The target is a DUF101-domain-containing protein from core chlorophytes, and the binder is a nanobody.

Target sequence: MLLAGGSNLEEAFANAGLGMYNYMTPLTEIVPSCTWDFEVEGHDEQSLLYNFLDELLFVFSTDLLVCCELEVLHLDRETWKIRACGKGENFVRGQHASGTEIKAITYSAMQITEKDNDAEVFVIVDI

Starting design: DVQLVESGGGLVQPGGSLRLSCAASESTFGIISVAWYRQGPGEQRELVAVIFSRGSTMYADSVKGRFTISRDNAKNMVYLLMSNLRPEDTAVYYCNRYRSDPWGQGTQVTVSS

Folding the sequences together gives this model.
């Protein structure tokens, strides 16, 4: 289960992504030596969060790249697109500690709450 | 498995440009992530740039803004365009499928004043 917040959705999404990575490997050991720029899109608020976290998971699972810094640069509520930037490095098995493997993002009990200067996301992941 | 062969290295003056090529078999046609690495004299191999299977890119901070990785799926090619080259960019450059164990011979890039 991932619970993350921030002063706005951009921060809450970014913190959810970092929380997911930190669950799989401690981010304190990750050097932010490389910069990754990416975009995702959805068709509503929940699908956008799903696709955002899924892209982060996919890159870690497929290419062993992990971010210790992550910023949602633009979240477009008309087109449901995110432009984001992550900083991190190659995850090296045997060098970086392994936590719990996450297999998938789920829509189960997904909640996105937004209030004045406070946003929170709640996501169940499959392990 | 996929075979990746580097080419395009050479001697270039500081401030110059060079384009490296990574040729892949037809079976890699747009479905893998390809990374460029480099290893300078007496140094550990370091990641330079990645083009991911879904099309996004990542760069080491030391090269961001100067190097551009790209893919031409019709030709099964991945390129690394290196601009504003510096002596510290001197290295053997390797392209590899991420998670692939075998490394090729690499291609030497020498930036000499």
């Amino acid at each position: 289960m991932l619970l993350a917040g921030g002063s706005n959705l951009e921060e809450a999404f970014a913190n959810a992504g970092l929380g997911m990575y930190n669950y799989m490997t401690p981010l304190t050991e990750i050097v932010p030596s490389c910069t990754w720029d990416f975009e995702v899109e959805g068709h509503d608020e929940q699908s956008l969060l799903y696709n955002f976290l899924d892209e982060l998971l996919f890159v870690f699972s497929t290419d062993l790249l992990v971010c210790c810094e992550l910023e949602v640069l633009h979240l477009d509520r008309e087109t449901w697109k995110i432009r984001a930037c992550g900083k991190g490095e190659n995850f090296v098995r045997g060098q970086h500690a392994s936590g719990t493997e996450i297999k998938a993002i789920t829509y189960s009990a997904m909640q996105i709450t937004e209030k004045d200067n406070d946003a929170e996301v709640f996501v169940i992941v499959d392990i | 498995d996929v075979q990746l062969v580097e080419s395009g290295g050479g001697l270039v003056q500081p401030g110059g440009s060079l384009r490296l090529s990574c040729a892949a078999s037809e079976s890699t046609f747009g479905i893998i992530s390809v990374a460029w690495y480099r290893q300078g004299p007496g140094e550990q191999r370091e990641l330079v740039a990645v083009i991911f299977s879904r099309g996004s890119t990542m760069y080491a901070d030391s090269v961001k803004g100067r190097f551009t990785i790209s893919r031409d799926n019709a030709k099964n090619m991945v390129y690394l365009l290196m601009s504003n080259l510096r002596p510290e960019d001197t290295a053997v450059y390797y392209c590899n499928r991420y998670r692939s164990d075998p490394w090729g011979q690499g291609t030497q890039v020498t930036v000499s004043s």

Everything said here about binding, structures and outcomes alike, comes from computer prediction and not from measurement. Residues are numbered sequentially along each chain as shown.

## Round 1: position 57

The first swap put leucine in place of Thr57, in the binder's CDR2 loop. It is predicted to stabilize the complex, so it joined the working design. Thr57 met the target through its backbone, in a hydrogen bond with the backbone of target Asp37, and Leu57 kept that same bond. Because the side chain made no listed contact before or after, the contacts leave the gain unexplained.

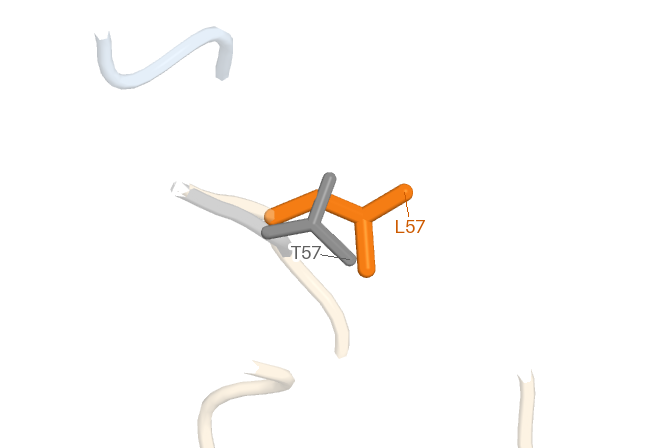
Leucine in place of Thr57, with the old side chain in gray and the new one in orange; no target residue (blue) is close enough to be drawn. Each close-up shows one of several predicted models, with close polar atoms joined by dashes; the discussion ignores those that don't recur across predictions.

## Round 2: positions 56 and 57

Two neighboring CDR2 swaps came together: glycine in place of Ser56, and threonine in place of Leu57, which undid Round 1. The pair brought a large predicted loss and was dropped. Ser56 had hydrogen-bonded to target Trp36 and packed against Trp36 and Phe38; with the pair in place, the model gave no reliable placement of the binder. Glycine has no side chain to replace those contacts, which may have contributed, but the two swaps cannot be separated here.

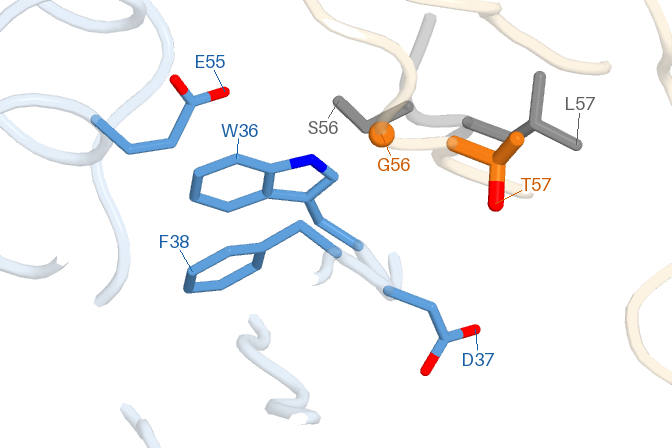
Glycine in place of Ser56 and threonine in place of Leu57, near target residues Trp36, Asp37, Phe38 and Glu55.

## Round 3: position 56

Here leucine stood in place of Ser56, alone. The swap is predicted to destabilize the complex strongly, and the working design stayed as it was. Serine's hydrogen bond to target Trp36 and its packing on Trp36 and Phe38 had no dependable successor, since the predicted pose was itself uncertain. A likely reason is that leucine is bulkier than serine and its side chain cannot hydrogen-bond.

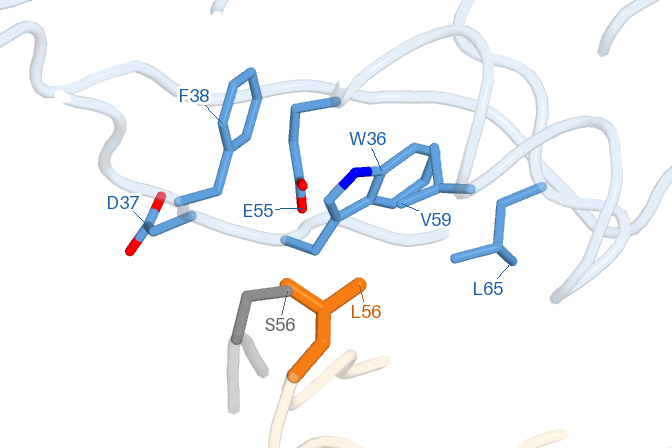
Leucine in place of Ser56, near target residues including Trp36, Phe38, Val59 and Leu65.

## Round 4: positions 28 and 32

This round paired serine in place of Thr28 with tyrosine in place of Ile32, both in CDR1. Together they gave a predicted gain and were carried forward. Neither position had a lasting contact with the target, before or after, so nothing at the interface accounts for the improvement. Nor can the credit be divided between the two.

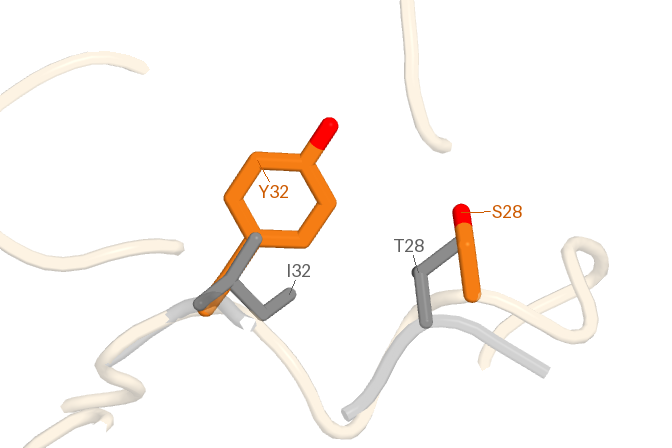
Serine in place of Thr28 and tyrosine in place of Ile32; no target residue is close enough to be drawn.

## Round 5: position 98

In CDR3, asparagine took the place of Tyr98. The swap is predicted to stabilize the complex, and it entered the working design. In the starting design, Tyr98 had hydrogen-bonded to target Asn90 and to the backbone of Asp63 and Leu64, but by this round only packing against Asp63 remained. Asn98 packs there too. Perhaps a smaller polar side chain suits this loop better than a bulky ring, though the unchanged contact does not show why.

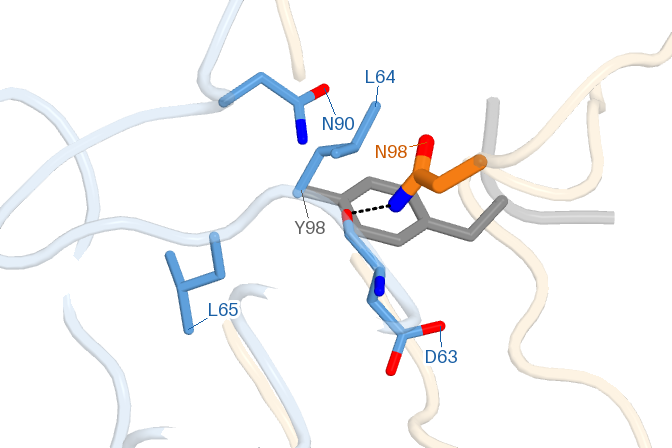
Asparagine in place of Tyr98, near target residues Asp63, Leu64, Leu65 and Asn90.

## Round 6: position 56

Alanine replaced Ser56. The result was a large predicted loss, and the swap was not kept. Before it, Ser56 hydrogen-bonded to target Trp36 and packed on Phe38; afterward, the binder's placement could no longer be trusted. Alanine is close to serine in size but lacks the hydroxyl group, so the missing hydrogen bond is a plausible cause.

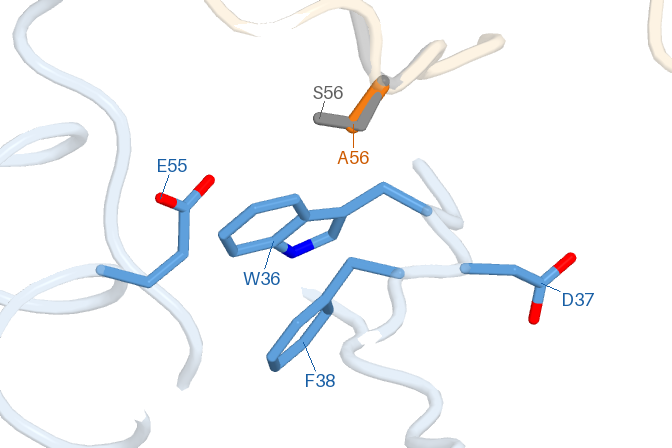
Alanine in place of Ser56, near target residues Trp36, Asp37, Phe38 and Glu55.

## Round 7: position 52

Next came asparagine in place of Phe52, in CDR2. It is predicted to destabilize the complex severely, so Phe52 remained. The phenylalanine had packed against target Trp36, Val59, Asp63 and Leu65, whereas Asn52 touched only Asp63, through packing and a hydrogen bond. Contacts elsewhere shifted as well: Ser56 lost its hold on Trp36 and Phe38, and Leu57 its backbone bond with Asp37, while binder Leu47 gained packing on Asn90. One new polar contact probably could not make up for the lost hydrophobic packing.

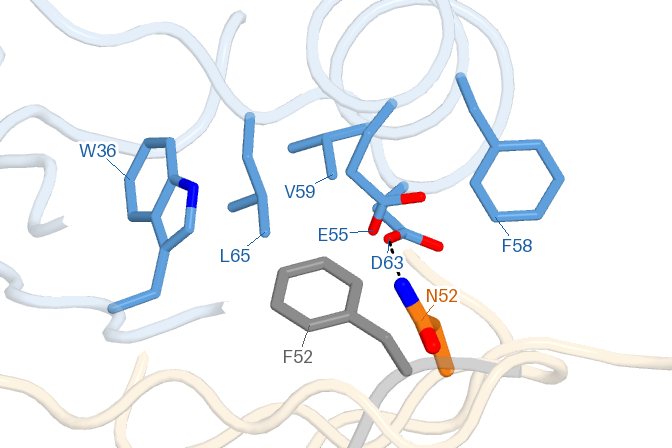
Asparagine in place of Phe52, near target residues including Trp36, Phe58, Val59, Asp63 and Leu65.

## Round 8: position 52

Tyrosine in place of Phe52 was a much gentler change, adding only a hydroxyl group to the ring. Even so, the predicted loss was large, and the working design did not change. Tyr52 still packed on target Trp36, Val59 and Asp63 but no longer on Leu65. The added polar group may sit poorly in a largely hydrophobic patch, though one lost contact is thin evidence for so big an effect.

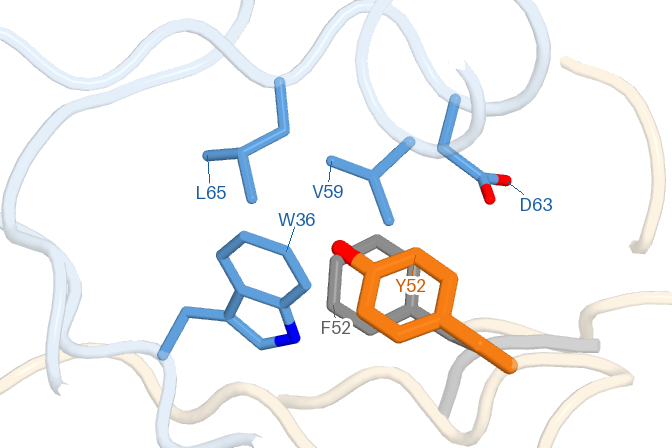
Tyrosine in place of Phe52, near target residues Trp36, Val59, Asp63 and Leu65.

## Round 9: positions 57 and 98

This round reversed two earlier swaps at once, with threonine in place of Leu57 and tyrosine in place of Asn98. The complex is predicted to be far less stable for it, and both reversals were rejected. Yet the listed contacts were the same: position 57 kept its backbone bond with target Asp37, and position 98 still packed on Asp63. The direction agrees with Rounds 1 and 5, where each swap was seen alone, but the contacts do not explain the size of the drop.

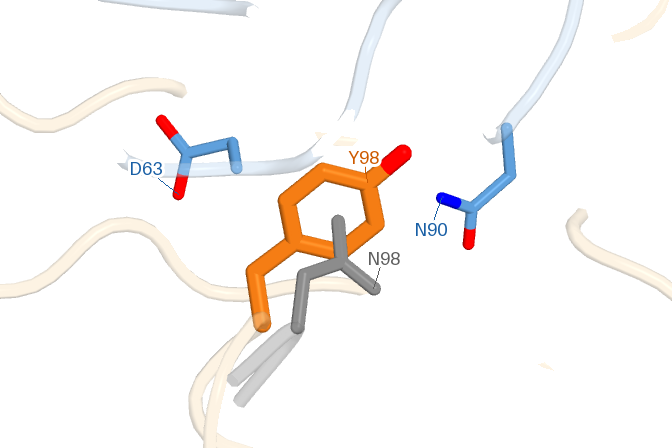
Tyrosine in place of Asn98, near target residues Asp63 and Asn90.

## Round 10: position 54

Phenylalanine was placed at CDR2 position 54 in place of Arg54. A large predicted loss followed, and the arginine stayed. Arg54 had formed salt bridges with target Asp54 and Glu55 and packed on Phe58, all on a helix. With Phe54 the model found no trustworthy pose. Phenylalanine carries no charge, so it cannot answer the two acidic residues, and that probably matters here.

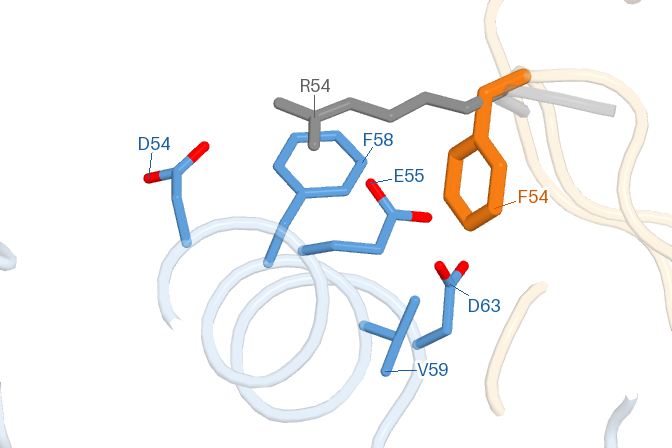
Phenylalanine in place of Arg54, laid onto the earlier design's pose, near target residues including Asp54, Glu55 and Phe58.

## Round 11: position 98

Glutamine in place of Asn98 lengthened the side chain while keeping its amide group. The prediction barely moved, and the working design kept asparagine. Both side chains packed on target Asp63. Their similar chemistry fits the even result.

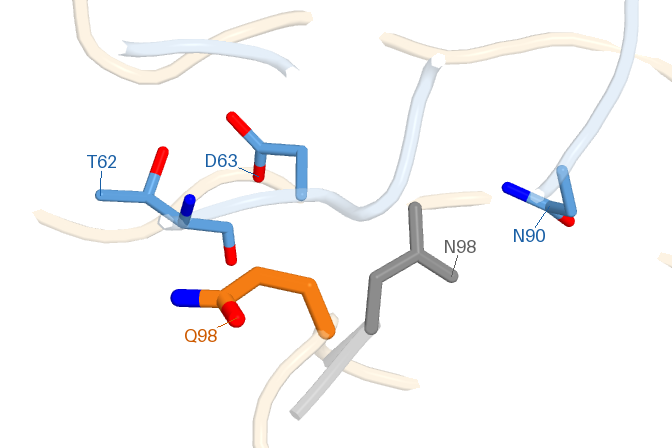
Glutamine in place of Asn98, near target residues Thr62, Asp63 and Asn90.

## Round 12: positions 33 and 59

Two swaps arrived together: tyrosine in place of Ser33 in CDR1, and phenylalanine in place of Tyr59 in CDR2. As a pair they are predicted to destabilize the complex greatly, and neither was kept. Ser33 had hydrogen-bonded to target Asp63, while Tyr59 had paired backbone to backbone with Thr35; the new pose was too uncertain to read. The much larger side chain at position 33 may have been the trouble, but the pair leaves that open.

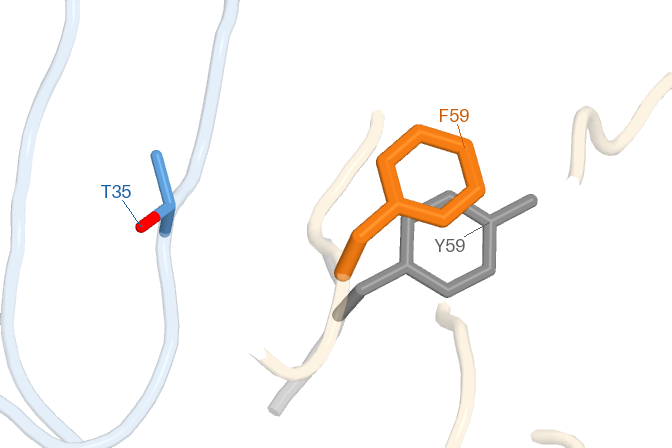
Phenylalanine in place of Tyr59, near target residue Thr35.

## Round 13: position 99

Threonine took the place of Arg99 in CDR3. This brought a predicted gain, and the swap was carried forward. Arg99 had no lasting contact in the working design, and Thr99 made only a marginal one with target Asn90. The larger changes lay elsewhere. Phe52 gained packing on Phe58 and Leu64 but lost Asp63, and Leu47 now packed on Asn90, while Ser33's hydrogen bond to Asp63 and Leu57's backbone bond with Asp37 disappeared. The gain may reflect this resettling, with Phe52 deeper among hydrophobic neighbors, more than anything Thr99 does itself.

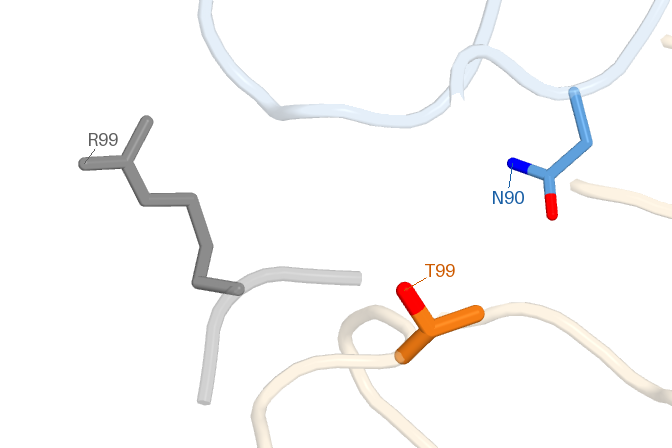
Threonine in place of Arg99, with the old binder laid onto the new pose, near target residue Asn90.

## Round 14: position 52

Leucine in place of Phe52 kept the position hydrophobic but removed the ring. The outcome was a large predicted loss, and phenylalanine stayed. Leu52 still packed on target Trp36, Val59 and Leu65 and picked up Asp63, but it lost Phe58 and Leu64. Nearby, Leu47 let go of Asn90 and Ser56 of Phe38, although Ser53 gained a hydrogen bond to Asp63 and Leu57 regained its backbone bond with Asp37. Leucine's lack of an aromatic ring is a plausible reason.

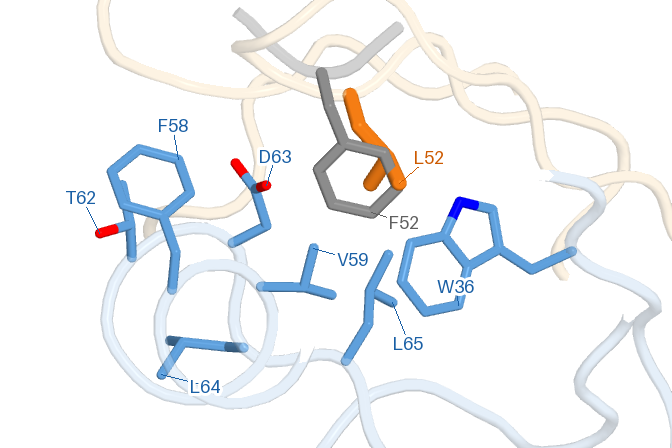
Leucine in place of Phe52, near target residues including Trp36, Phe58, Val59, Leu64 and Leu65.

## Round 15: positions 56 and 100

Aspartate in place of Ser56 was combined with glutamine in place of Ser100 in CDR3. The pair is predicted to weaken the complex badly and was set aside. Ser56 had hydrogen-bonded to target Trp36 and packed on Trp36 and Phe38, while Ser100 had only grazed Asp63; no dependable pose replaced them. A negative charge beside those aromatic residues, with acidic ones nearby, may be unwelcome, but the swaps were not tested apart.

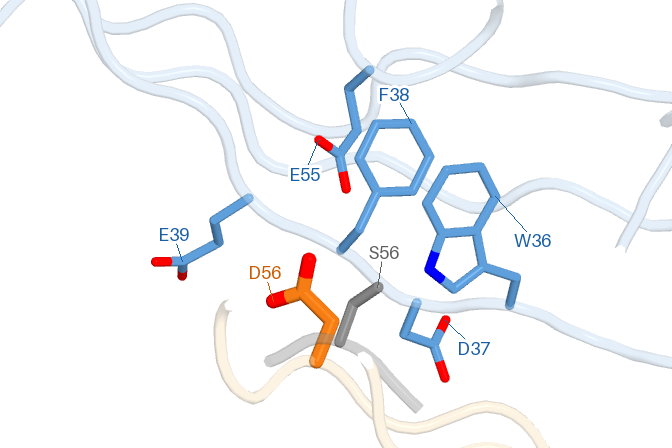
Aspartate in place of Ser56, near target residues including Trp36, Asp37, Phe38 and Glu55.

## Round 16: position 56

Alanine in place of Ser56 returned, now in the working design from Round 13. Again there was a large predicted loss, and serine was retained. The hydrogen bond to target Trp36 and the packing on Trp36 and Phe38 gave way to an unreliable pose. As in Round 6, the missing hydroxyl is the likeliest reason.

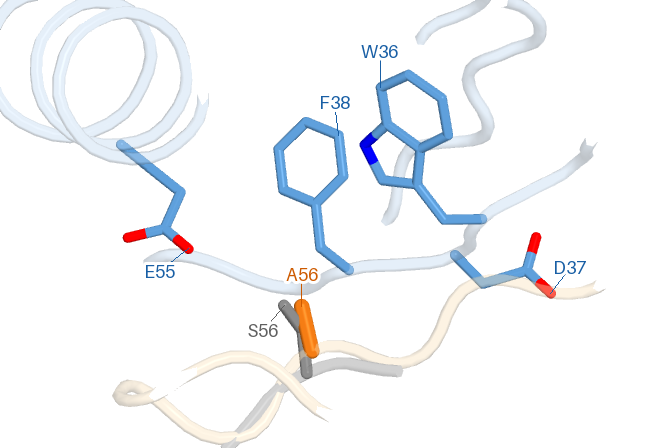
Alanine in place of Ser56 in the later working design, near target residues Trp36, Asp37, Phe38 and Glu55.

## Round 17: position 54

Serine in place of Arg54 exchanged a long, charged side chain for a short, neutral one. It is predicted to destabilize the complex strongly, so the arginine was kept. Arg54's salt bridges with target Asp54 and Glu55, and its packing on Phe58, were left without a credible replacement. Serine is polar but uncharged, which again points to the positive charge as important.

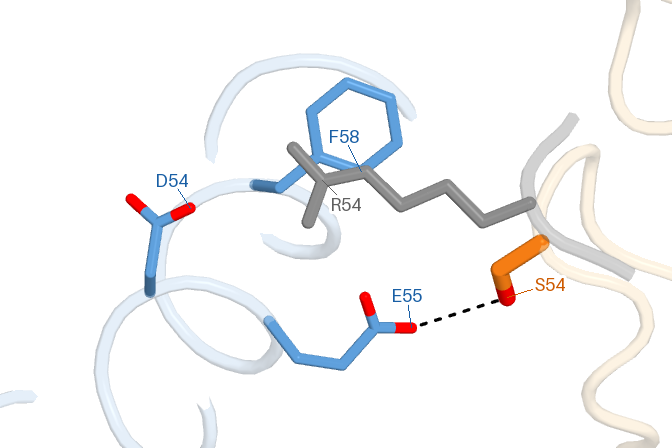
Serine in place of Arg54, near target residues Asp54, Glu55 and Phe58.

## The best design and what this target wants

The best design overall is the one reached in Round 13, with a large predicted gain over the starting design. It carries Ser28, Tyr32, Leu57, Asn98 and Thr99.

Best design: DVQLVESGGGLVQPGGSLRLSCAASESSFGIYSVAWYRQGPGEQRELVAVIFSRGSLMYADSVKGRFTISRDNAKNMVYLLMSNLRPEDTAVYYCNRNTSDPWGQGTQVTVSS

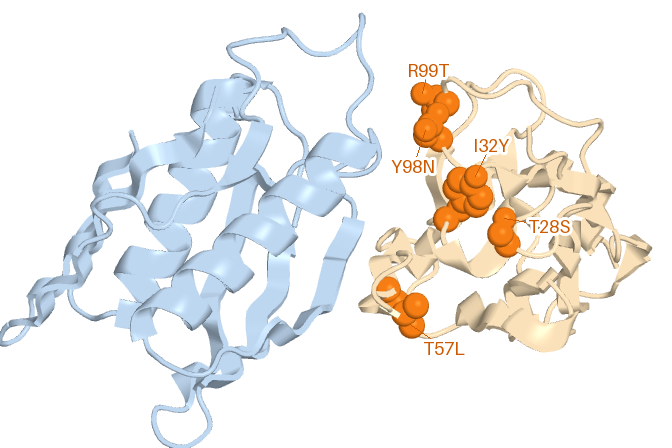
The whole complex, with the target in pale blue, the binder in pale orange, and the side chains that differ from the starting design as orange spheres.

The predictions favor a binder that leads with CDR2. Position 52 wants phenylalanine, packed among target Trp36, Phe58, Val59, Leu64 and Leu65; asparagine, tyrosine and leucine each cost a great deal. Position 54 wants arginine facing the acidic pair Asp54 and Glu55, as neither neutral replacement held up. Position 56 wants serine, small and able to hydrogen-bond to Trp36. Alanine and leucine failed there alone, while glycine and aspartate failed only in company, so the case against those two is less certain.

Around this core, Met58 packs on target Cys34, Trp36 and Leu65, Tyr59 and Asp61 bond with the strand and loop near Thr35 and Ser33, and Lys64 forms a salt bridge with Asp37. These contacts suggest positions worth preserving, but Tyr59 was changed only alongside Ser33, and the others were never varied.

At the edges, the predictions favor leucine at 57, asparagine or glutamine over tyrosine at 98, and threonine over arginine at 99. The CDR1 pair, Ser28 and Tyr32, helped only as a pair. The contacts explain these gains poorly, so they are better taken as observations than as rules.